The target is FeoA, an Fe2+ transport system protein from Azospirillaceae.

Target sequence: MKLSTLRRGQQARIHQINASDSLTRKLLEMGLEEGMDVTLLHEGPIARDPIAIRIAGDRVIALRRRDADAIHLSPLS

Starting antibody Fv, with each chain numbered sequentially: VH: QVQLVESGGGVVQPGRSLRLSCAASGFTFSLYSMHWVRQAPGKGLEWVALIDFDGEDKYYSDSVKGRFTISRDNSKNTLYLQLKSLRPDDTAVYYCVGLGFPIEDELFNHWGQGTLVTVSS VL: DIQMTQSPSSLSASIGDRVTITCRASRHIEDFLNWYQHKPGRAPKLLIYEASSLQAGVPSRFSGSGSGTDFTFTISSLQPEDFATYYCQQLQSPPLAFGGGTKVDIK

Computed backbone of the complex, before any changes:
């Protein structure tokens, strides 16, 4: 499933980032890597965009849904 | 305390330019979309422009498209609006607005006190 | 572009009255609609988000309902501090248009 379809409070693991070179670089600079656990915390007020996610430890970042479409997840269990 | 403080308003002649600034404090600026909303004398609220949390996407009302440019500097916690080719009907109080995710079941929605732009000959 | 038609443009009411204001969107906007209160000399204040969610610290006499294209804002029992202008705003997609406003005056 894609990160853009994760629901509030759901946790999953980044399986694959399938993006252009420029988006992949942006995601890496934000600290997103394959194998990380992510939790969807909040959805934004304009058509539920952007999303706020928790990654690695306690770090919270914002990500627009169109960029989250490039991030494929696996269930934790 | 969340604060949004606009500056840069004034009286200018038609066809001239102004740059508005909004200094933000008391929150993580880079998580939030930022907006400009204006109110002309005796009129209602008009949405003018928005810029998303990282500055990549920008949107404008048709009334200002091609004349105004929104920008932000997340390292300085500052929002900008460059107003070019000003017309008398751009006369308004301009509000800086922050909008974002709920925090503890409260939507983030904060407005500055506004800055007045008057365009007259 | 999505236009918001707000009605009435003004109304007069007495303390204790039930006040109802409507907004209609020109296209389906799901529940992406905010309601604001605006008093002269102050910045607008958010009352309702996502059509029906009450903002923290806002009295329960304020409520919102609707989805799609037709939305209603209600003050169940008008108080002296509620005399203001009220606006809806759609948040489905830019341009994020406001309704024309409703001025609520003392009768």
């Amino acid at each position: 499933m894609k990160l853009s379809t994760l629901r509030r409070g759901q946790q999953a693991r980044i399986h694959q980032i399938n993006a252009s070179d420029s988006l992949t670089r942006k995601l890496l600079e934000m600290g997103l890597e394959e194998g990380m656990d992510v939790t969807l915390l909040h959805e934004g007020p304009i058509a539920r965009d952007p999303i706020a996610i928790r990654i690695a430890g306690d770090r919270v970042i914002a990500l627009r849904r169109r960029d989250a479409d490039a991030i494929h997840l696996s269930p934790l269990s | 305390q969340v604060q949004l403080v606009e500056s840069g308003g004034g009286v200018v002649q038609p066809g001239r330019s102004l740059r508005l600034s909004c200094a933000a404090s008391g929150f993580t600026f880079s998580l939030y979309s930022m907006h400009w909303v204006r109110q002309a004398p005796g009129k209602g609220l008009e949405w003018v422009a928005l810029i998303d949390f990282d500055g990549e996407d920008k949107y404008y009302s048709d009334s200002v498209k091609g004349r105004f440019t929104i920008s932000r500097d997340n390292s300085k916690n500052t929002l900008y609006l460059q107003l070019k080719s000003l017309r008398p009907d751009d006369t308004a109080v301009y509000y800086c607005v922050g909008l974002g995710f709920p925090i503890e079941d409260e939507l983030f929605n904060h407005w500055g006190q506004g800055t007045l732009v008057t365009v007259s000959s | 572009d999505i236009q918001m038609t707000q009605s009435p443009s003004s109304l007069s009411a007495s303390i204790g009255d039930r006040v109802t204001i409507t907004c209609r969107a020109s296209r389906h906007i799901e529940d992406f609609l905010n309601w604001y209160q605006h008093k002269p000399g102050r910045a607008p204040k958010l009352l309702i988000y996502e059509a029906s969610s009450l903002q923290a610290g806002v009295p329960s006499r304020f409520s919102g309902s609707g989805s799609g294209t037709d939305f209603t804002f209600t003050i169940s029992s008008l108080q002296p501090e509620d005399f203001a202008t009220y606006y809806c705003q759609q948040l489905q997609s830019p341009p994020l248009a406001f309704g024309g406003g409703t001025k609520v005056d003392i009768k």

All structures and binding effects here are model predictions, and experiments might show something different.

The first variant swaps heavy-chain Glu56 to Ile, heavy-chain Asp57 to Ser and light-chain Phe32 to Ile. Its predicted hold on the target is looser. In the starting design, Glu56 forms salt bridges with the target's Lys26 and Arg64, Asp57 pairs with Arg64 and Arg66, and Phe32 rests against Ala47 and Arg48. The variant cannot be placed reliably, so its contacts are unknown. Removing acids from a basic patch is a plausible cost, but no single swap can be blamed, and the starting design remains the incumbent.

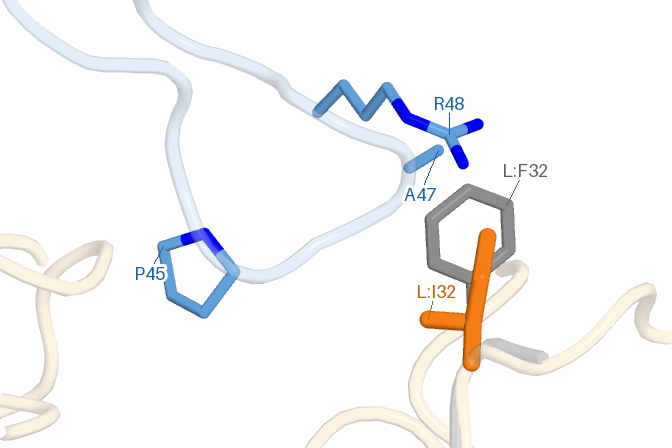
Light-chain Phe32 to Ile, overlaid on the earlier pose near target Pro45, Ala47 and Arg48, with the old side chain gray, the new one orange and the target blue. Throughout, dashed lines are the polar contacts of just the one model drawn; the description keeps to bonds found in a majority of the models.

Swapping heavy-chain Asp52 to Trp, in CDR-H2, is predicted to make the binder more potent. The aspartate formed a salt bridge with the target's Arg64, whereas the tryptophan lies across Ile46, Asp49, Pro50 and Arg64. Heavy-chain Asp54 also loses its bridge to Arg64, but the broad ring's coverage of the target loop seems to be worth more than the lost charge pairs. Trp52 joins the incumbent.

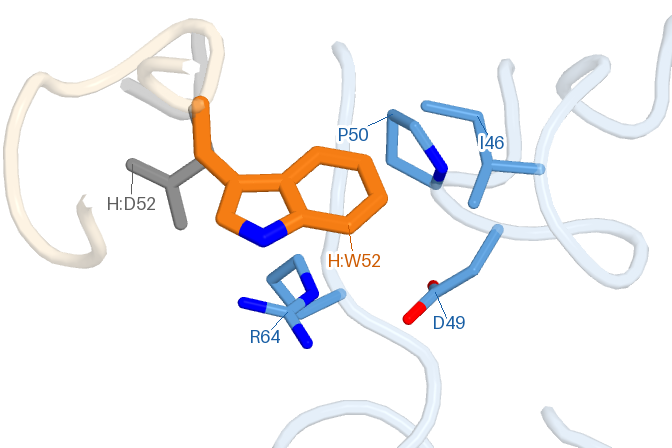
Heavy-chain Asp52 to Trp, with target Ile46, Asp49, Pro50 and Arg64.

With light-chain Gln92 to Tyr in place, predicted binding is weaker than the incumbent's. Both side chains only graze the target's Ile46 and Ala47 from CDR-L3, so the contacts do not explain the drop. Gln92 stays.

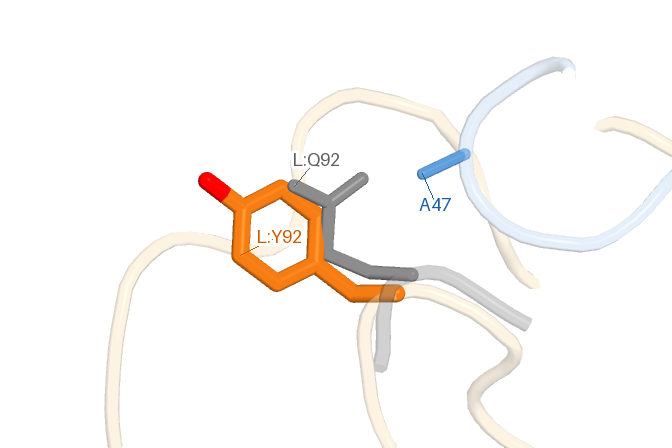
Light-chain Gln92 to Tyr, near target Ala47.

All told, the light-chain Phe32 to Leu variant is expected to bind about as well as the incumbent. Leucine keeps this CDR-L1 position against the target's Ala47 and Arg48, suggesting that an aromatic ring is not essential. Elsewhere, heavy-chain His35 picks up the target's Ile46 while heavy-chain Leu31 lets go of Ile61. The incumbent is unchanged.

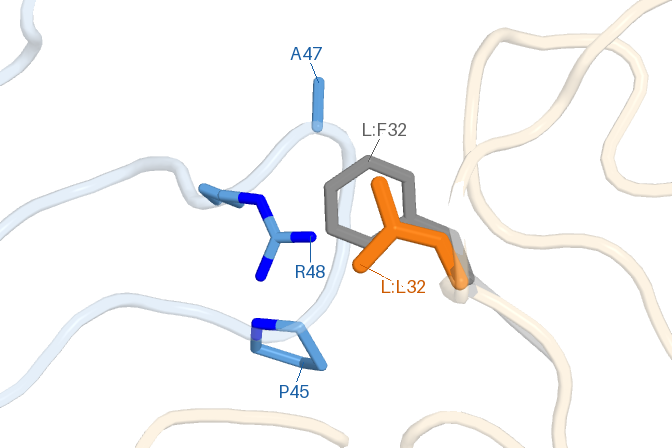
Light-chain Phe32 to Leu, with target Pro45, Ala47 and Arg48.

Relative to the incumbent, light-chain Ser53 to Asn leaves the modelled interaction about the same. Neither residue makes lasting contact with the target from this spot in CDR-L2, which fits the indifference. Ser53 is retained.

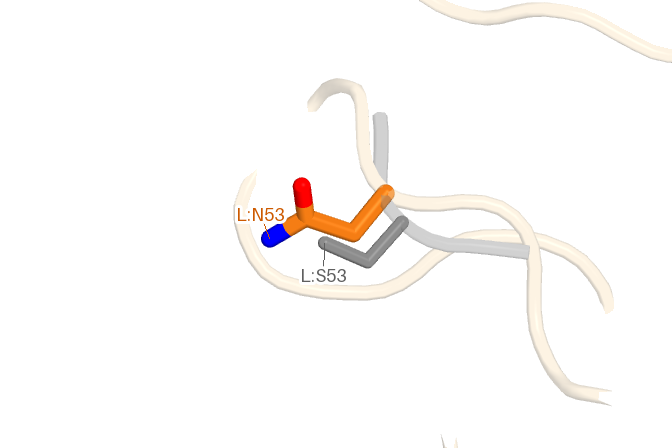
Light-chain Ser53 to Asn, with no target residue close enough to show.

Next come heavy-chain Phe53 to His, heavy-chain Ile103 to Leu and light-chain Pro94 to Tyr. Together they loosen the predicted hold. His53 keeps phenylalanine's contacts with the target's Pro50, Ala62, Leu63 and Arg64 and adds a hydrogen bond to the Ala62 backbone. Leu103 makes a backbone hydrogen bond to the target's His42, which isoleucine only brushed. Tyr94 reaches the target's Ile46, where proline had no stable contact, and heavy-chain Leu107 meets Pro45. These apparent gains leave the decline unexplained, and the set is dropped.

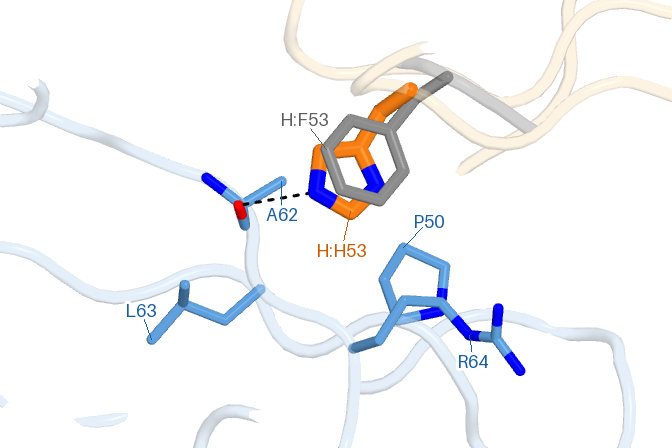
Heavy-chain Phe53 to His, with target Pro50, Ala62, Leu63 and Arg64.

Heavy-chain Asp57 to Trp may make the binder less potent, according to the prediction. The tryptophan leans on the target's Arg64 and Arg66, but the aspartate formed salt bridges with both. Charge pairing appears to serve this position better than a large ring, so Asp57 stays.

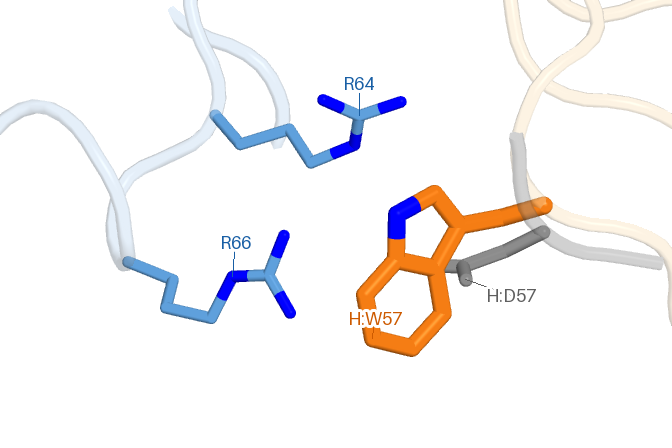
Heavy-chain Asp57 to Trp, with target Arg64 and Arg66.

With light-chain Phe32 to Val, computed binding is weaker than the incumbent's. Where phenylalanine sat against the target's Ala47 and Arg48, valine only skims them and Pro45. Heavy-chain Asp54 also loses its salt bridge to Lys26, and heavy-chain Leu99 comes away from Pro45. Valine is probably too short to fill the space that Phe or Leu can occupy, and it is not kept.

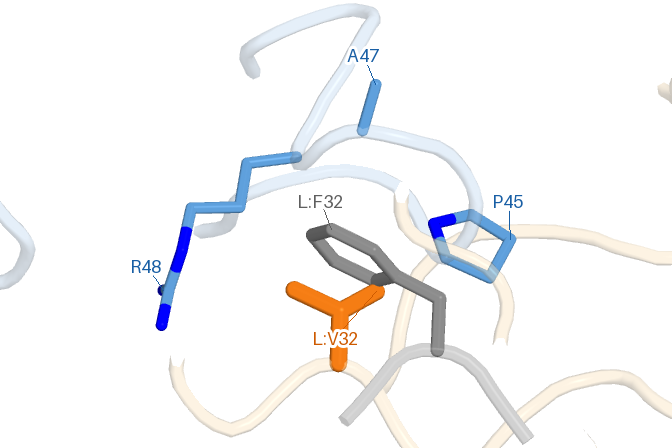
Light-chain Phe32 to Val, with target Pro45, Ala47 and Arg48.

A variant combining heavy-chain Phe53 to Met, heavy-chain Ile103 to Leu and light-chain Phe32 to Tyr is predicted to bind much more weakly. Met53 holds on to the target's Pro50 but gives up Ala62, Leu63 and Arg64. Leu103 loses even the faint touch on His42, and Tyr32 keeps Arg48 but not Ala47. Packing thins at every changed site, so the damage cannot be pinned on one swap. The incumbent stands.

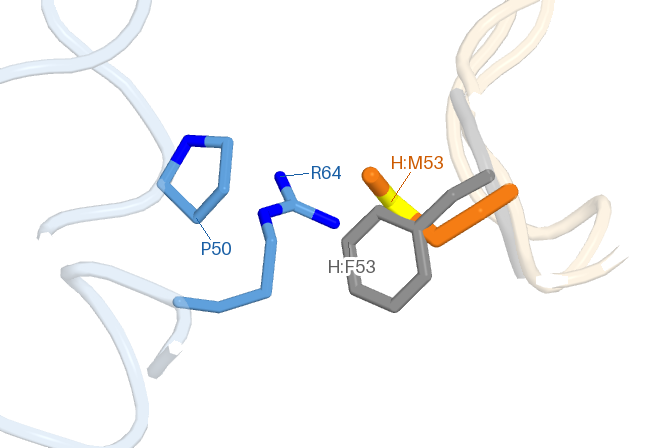
Heavy-chain Phe53 to Met, with the old binder overlaid on the new pose beside target Pro50 and Arg64.

Compared with the incumbent, light-chain Phe32 to Trp makes the modelled interaction far weaker. The larger ring meets the target's Pro45 and Arg48 and leaves Ala47. Farther away, heavy-chain Asp54 loses its bridge to Lys26, heavy-chain Pro102 its backbone hydrogen bond to His42, and light-chain Leu91 its contact with Ile46. Such scattered losses suggest that too much bulk here shifts the whole fit. Phe32 remains.

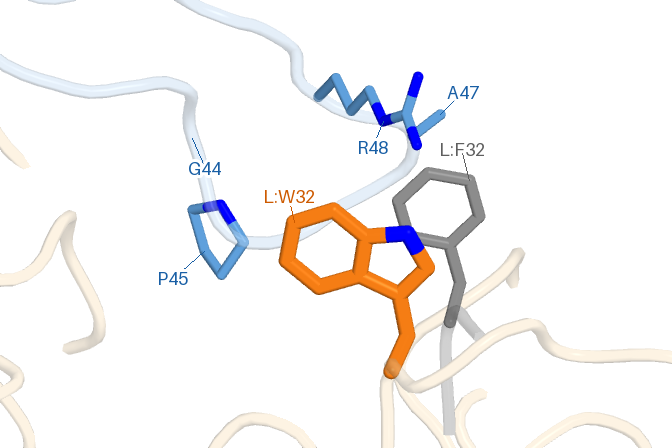
Light-chain Phe32 to Trp, with target Gly44, Pro45, Ala47 and Arg48.

The next swap is heavy-chain Phe53 to His on its own. The predicted hold is tighter. Histidine preserves the packing against the target's Pro50, Ala62, Leu63 and Arg64, and its ring nitrogen offers something phenylalanine cannot: a hydrogen bond to the backbone of Ala62. That bond is the likely gain, and the earlier decline with His53 probably arose from its companion swaps. The incumbent now carries Trp52 and His53.

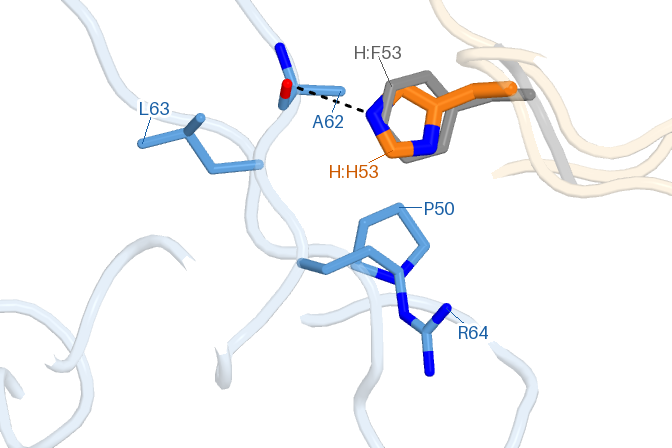
Heavy-chain Phe53 to His, with target Pro50, Ala62, Leu63 and Arg64.

Reverting heavy-chain Trp52 to Asp is expected to make the binder far less potent. Asp52 and heavy-chain Asp54 both recover salt bridges with the target's Arg64, but the ring's coverage of Ile46, Asp49 and Pro50 is gone, and light-chain Leu91 slips off Ile46. Packing again seems to outweigh charge here, and Trp52 stays.

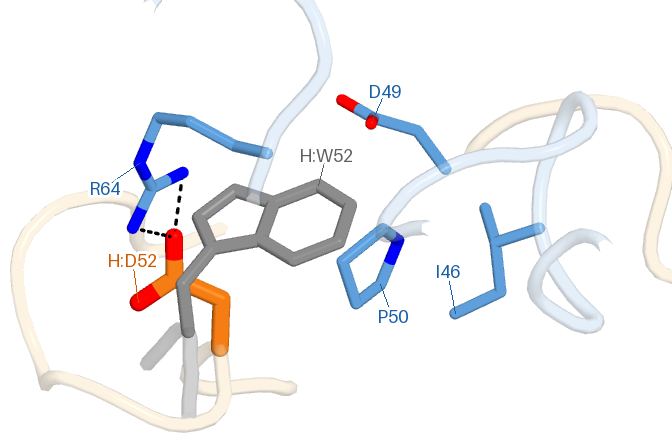
Heavy-chain Trp52 to Asp, with target Ile46, Asp49, Pro50 and Arg64.

With light-chain Phe32 to Val made in the current incumbent, predicted binding is much weaker. Valine once more trades firm contact with the target's Ala47 and Arg48 for a glancing one. This time heavy-chain Leu31 parts from Ile61 and Ala62, and heavy-chain His53 loses its hydrogen bond. An underfilled light-chain site may therefore unsettle the heavy chain too. The swap is discarded.

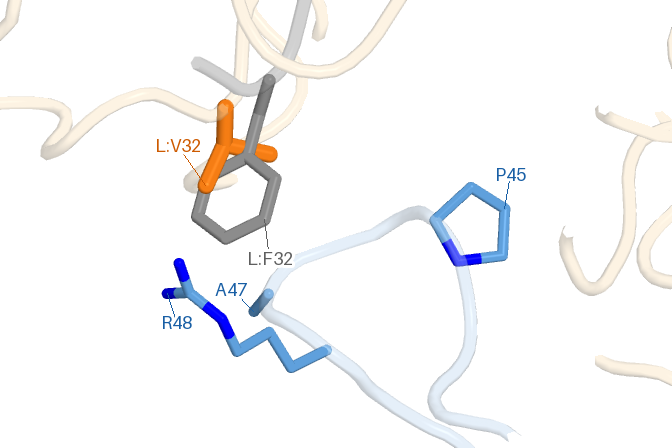
Light-chain Phe32 to Val, with target Pro45, Ala47 and Arg48.

Overall, the light-chain Leu91 to Val variant is computed to bind more weakly. This CDR-L3 residue keeps its backbone-to-backbone hydrogen bond with the target's Ala47 and its contact with Pro45, but the shorter side chain no longer reaches Ile46. That lost hydrophobic contact is the likely cost, and Leu91 is retained.

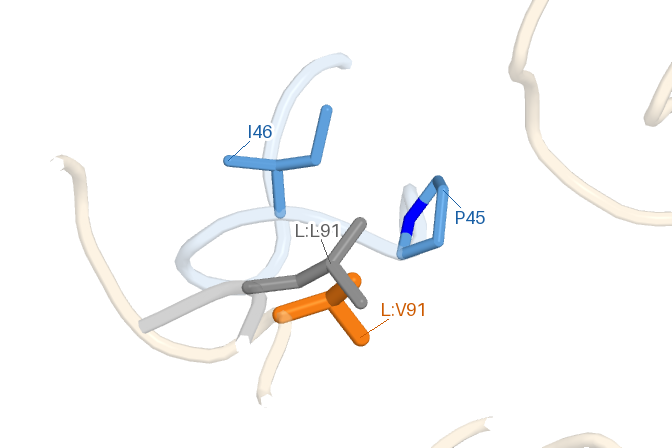
Light-chain Leu91 to Val, with target Pro45 and Ile46.

Relative to the incumbent, heavy-chain Asp54 to Tyr, light-chain Glu30 to Pro and light-chain Leu96 to Pro make the predicted interaction far weaker. Asp54 paired with the target's Lys26 while sitting near the like-charged Asp67. Tyr54 instead rests on Lys26 and Met30 and hydrogen bonds to the Ala62 backbone. The prolines give up Glu30's salt bridge to Arg48 and Leu96's contact with Ile46. Heavy-chain Leu50 and Leu99 also leave Ile46, and heavy-chain Leu31 leaves Ala62. Uncovering Ile46 and losing salt bridges plausibly outweighs anything tyrosine adds, though the effects cannot be separated. None is kept.

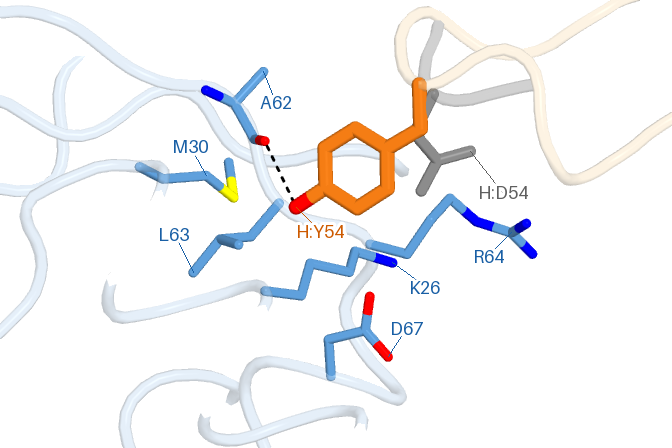
Heavy-chain Asp54 to Tyr, with target Lys26, Met30, Ala62, Leu63, Arg64 and Asp67.

Another variant swaps heavy-chain Ser33 to Val, heavy-chain Phe108 to Pro and light-chain Phe32 to Leu. Its predicted hold is much tighter. In CDR-H1, Ser33 hardly reached the target's Ile46, while valine settles against Ile46 and Pro50. Position 108 in CDR-H3 has no consistent target contact before or after, and Leu32 preserves the contacts with Ala47 and Arg48.

Elsewhere, heavy-chain Leu31 gains the target's Val60, heavy-chain Ile103 gains Leu41, and heavy-chain Glu104 forms a salt bridge with Arg54, although heavy-chain Leu50 and light-chain Leu91 release Ile46. Valine suits that hydrophobic loop, and proline might reshape CDR-H3, but neither was tried alone. Leu32 by itself made little difference in an earlier design. All three enter the incumbent.

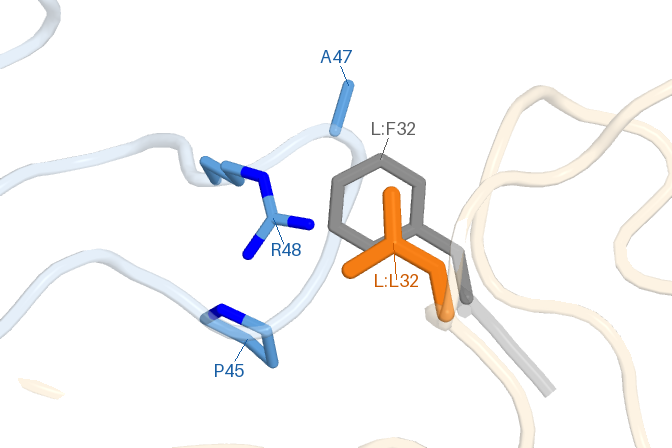
Light-chain Phe32 to Leu, with target Pro45, Ala47 and Arg48.

Heavy-chain Gly100 to Asn, heavy-chain Phe101 to Gln and light-chain Asp31 to Glu are together predicted to make the binder far less potent. Phe101 nestles among the target's His42, Glu43, Gly44, Pro50, Ile51, Ala52 and Ala62, whereas glutamine reaches only His42 and Gly44. Position 100 still just brushes Pro45, and Glu31 keeps the salt bridge to Arg48. Losing the ring is the leading suspect, though it was not tested separately. The incumbent holds.

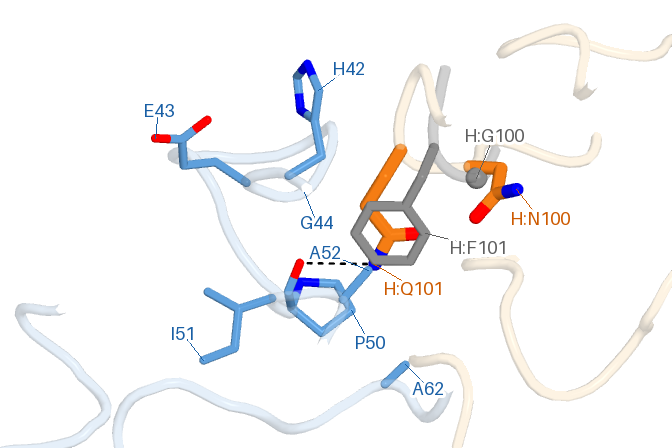
Heavy-chain Phe101 to Gln and Gly100 to Asn, with target His42, Glu43, Gly44, Pro50, Ile51, Ala52 and Ala62.

With heavy-chain Trp52 to Asp in this newer background, modelled binding is weaker than the incumbent's. Heavy-chain Asp52, Asp54 and Glu56 all form salt bridges with the target's Arg64, and heavy-chain Leu50 returns to Ile46. Even this apparently fails to replace tryptophan's spread over Ile46, Asp49, Pro50 and Arg64, so Trp52 stays.

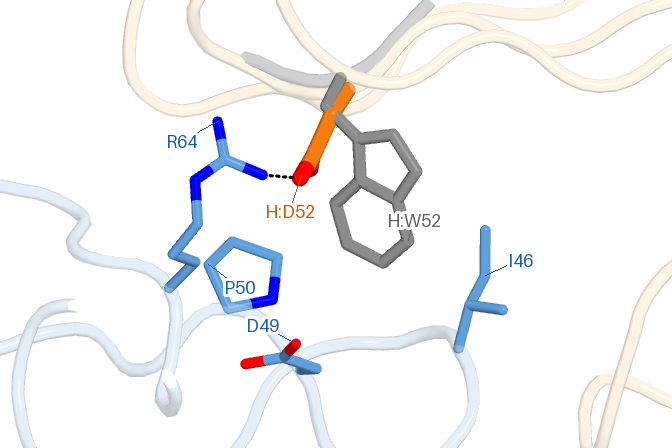
Heavy-chain Trp52 to Asp, with target Ile46, Asp49, Pro50 and Arg64.

The best design carries heavy-chain Ser33 to Val, Asp52 to Trp, Phe53 to His and Phe108 to Pro, plus light-chain Phe32 to Leu. It is predicted to bind far better than the start, with a confidently modelled interface.

Final sequence: VH: QVQLVESGGGVVQPGRSLRLSCAASGFTFSLYVMHWVRQAPGKGLEWVALIWHDGEDKYYSDSVKGRFTISRDNSKNTLYLQLKSLRPDDTAVYYCVGLGFPIEDELPNHWGQGTLVTVSS VL: DIQMTQSPSSLSASIGDRVTITCRASRHIEDLLNWYQHKPGRAPKLLIYEASSLQAGVPSRFSGSGSGTDFTFTISSLQPEDFATYYCQQLQSPPLAFGGGTKVDIK

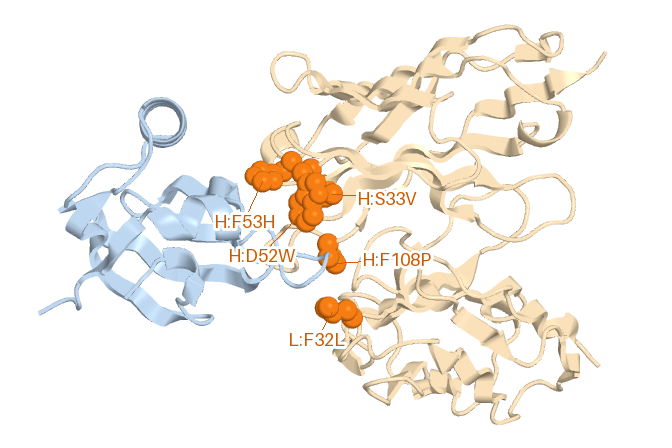
The final complex, with the target pale blue, the binder pale orange and the side chains that differ from the start as orange spheres.

The predictions favor a binder that covers the target's loop from Pro45 to Pro50 with well-fitted hydrophobic side chains. Heavy-chain Trp52 has the clearest support, with heavy-chain Val33 and Leu99 and light-chain Leu96 also gathered around Ile46. Light-chain position 32 does best with Phe or Leu against Ala47 and Arg48. Light-chain 91, whose backbone bonds to Ala47, prefers Leu to Val. Heavy-chain 53 favors histidine, which both packs and bonds to the Ala62 backbone, and heavy-chain 101 appears to want an aromatic ring against the neighboring strands.

Around this core, the favored design places acids opposite the target's basic residues: heavy-chain Asp57 at Arg64 and Arg66, Asp54 and Glu56 at Lys26, Glu104 at Arg54, and light-chain Glu30 and Asp31 at Arg48. Only Asp57 among these was tested alone. The predictions argue against trading Trp52 for salt bridges, trading Asp57 for bulk, putting Tyr at light-chain 92, or placing anything as small as Val or as large as Trp at light-chain 32.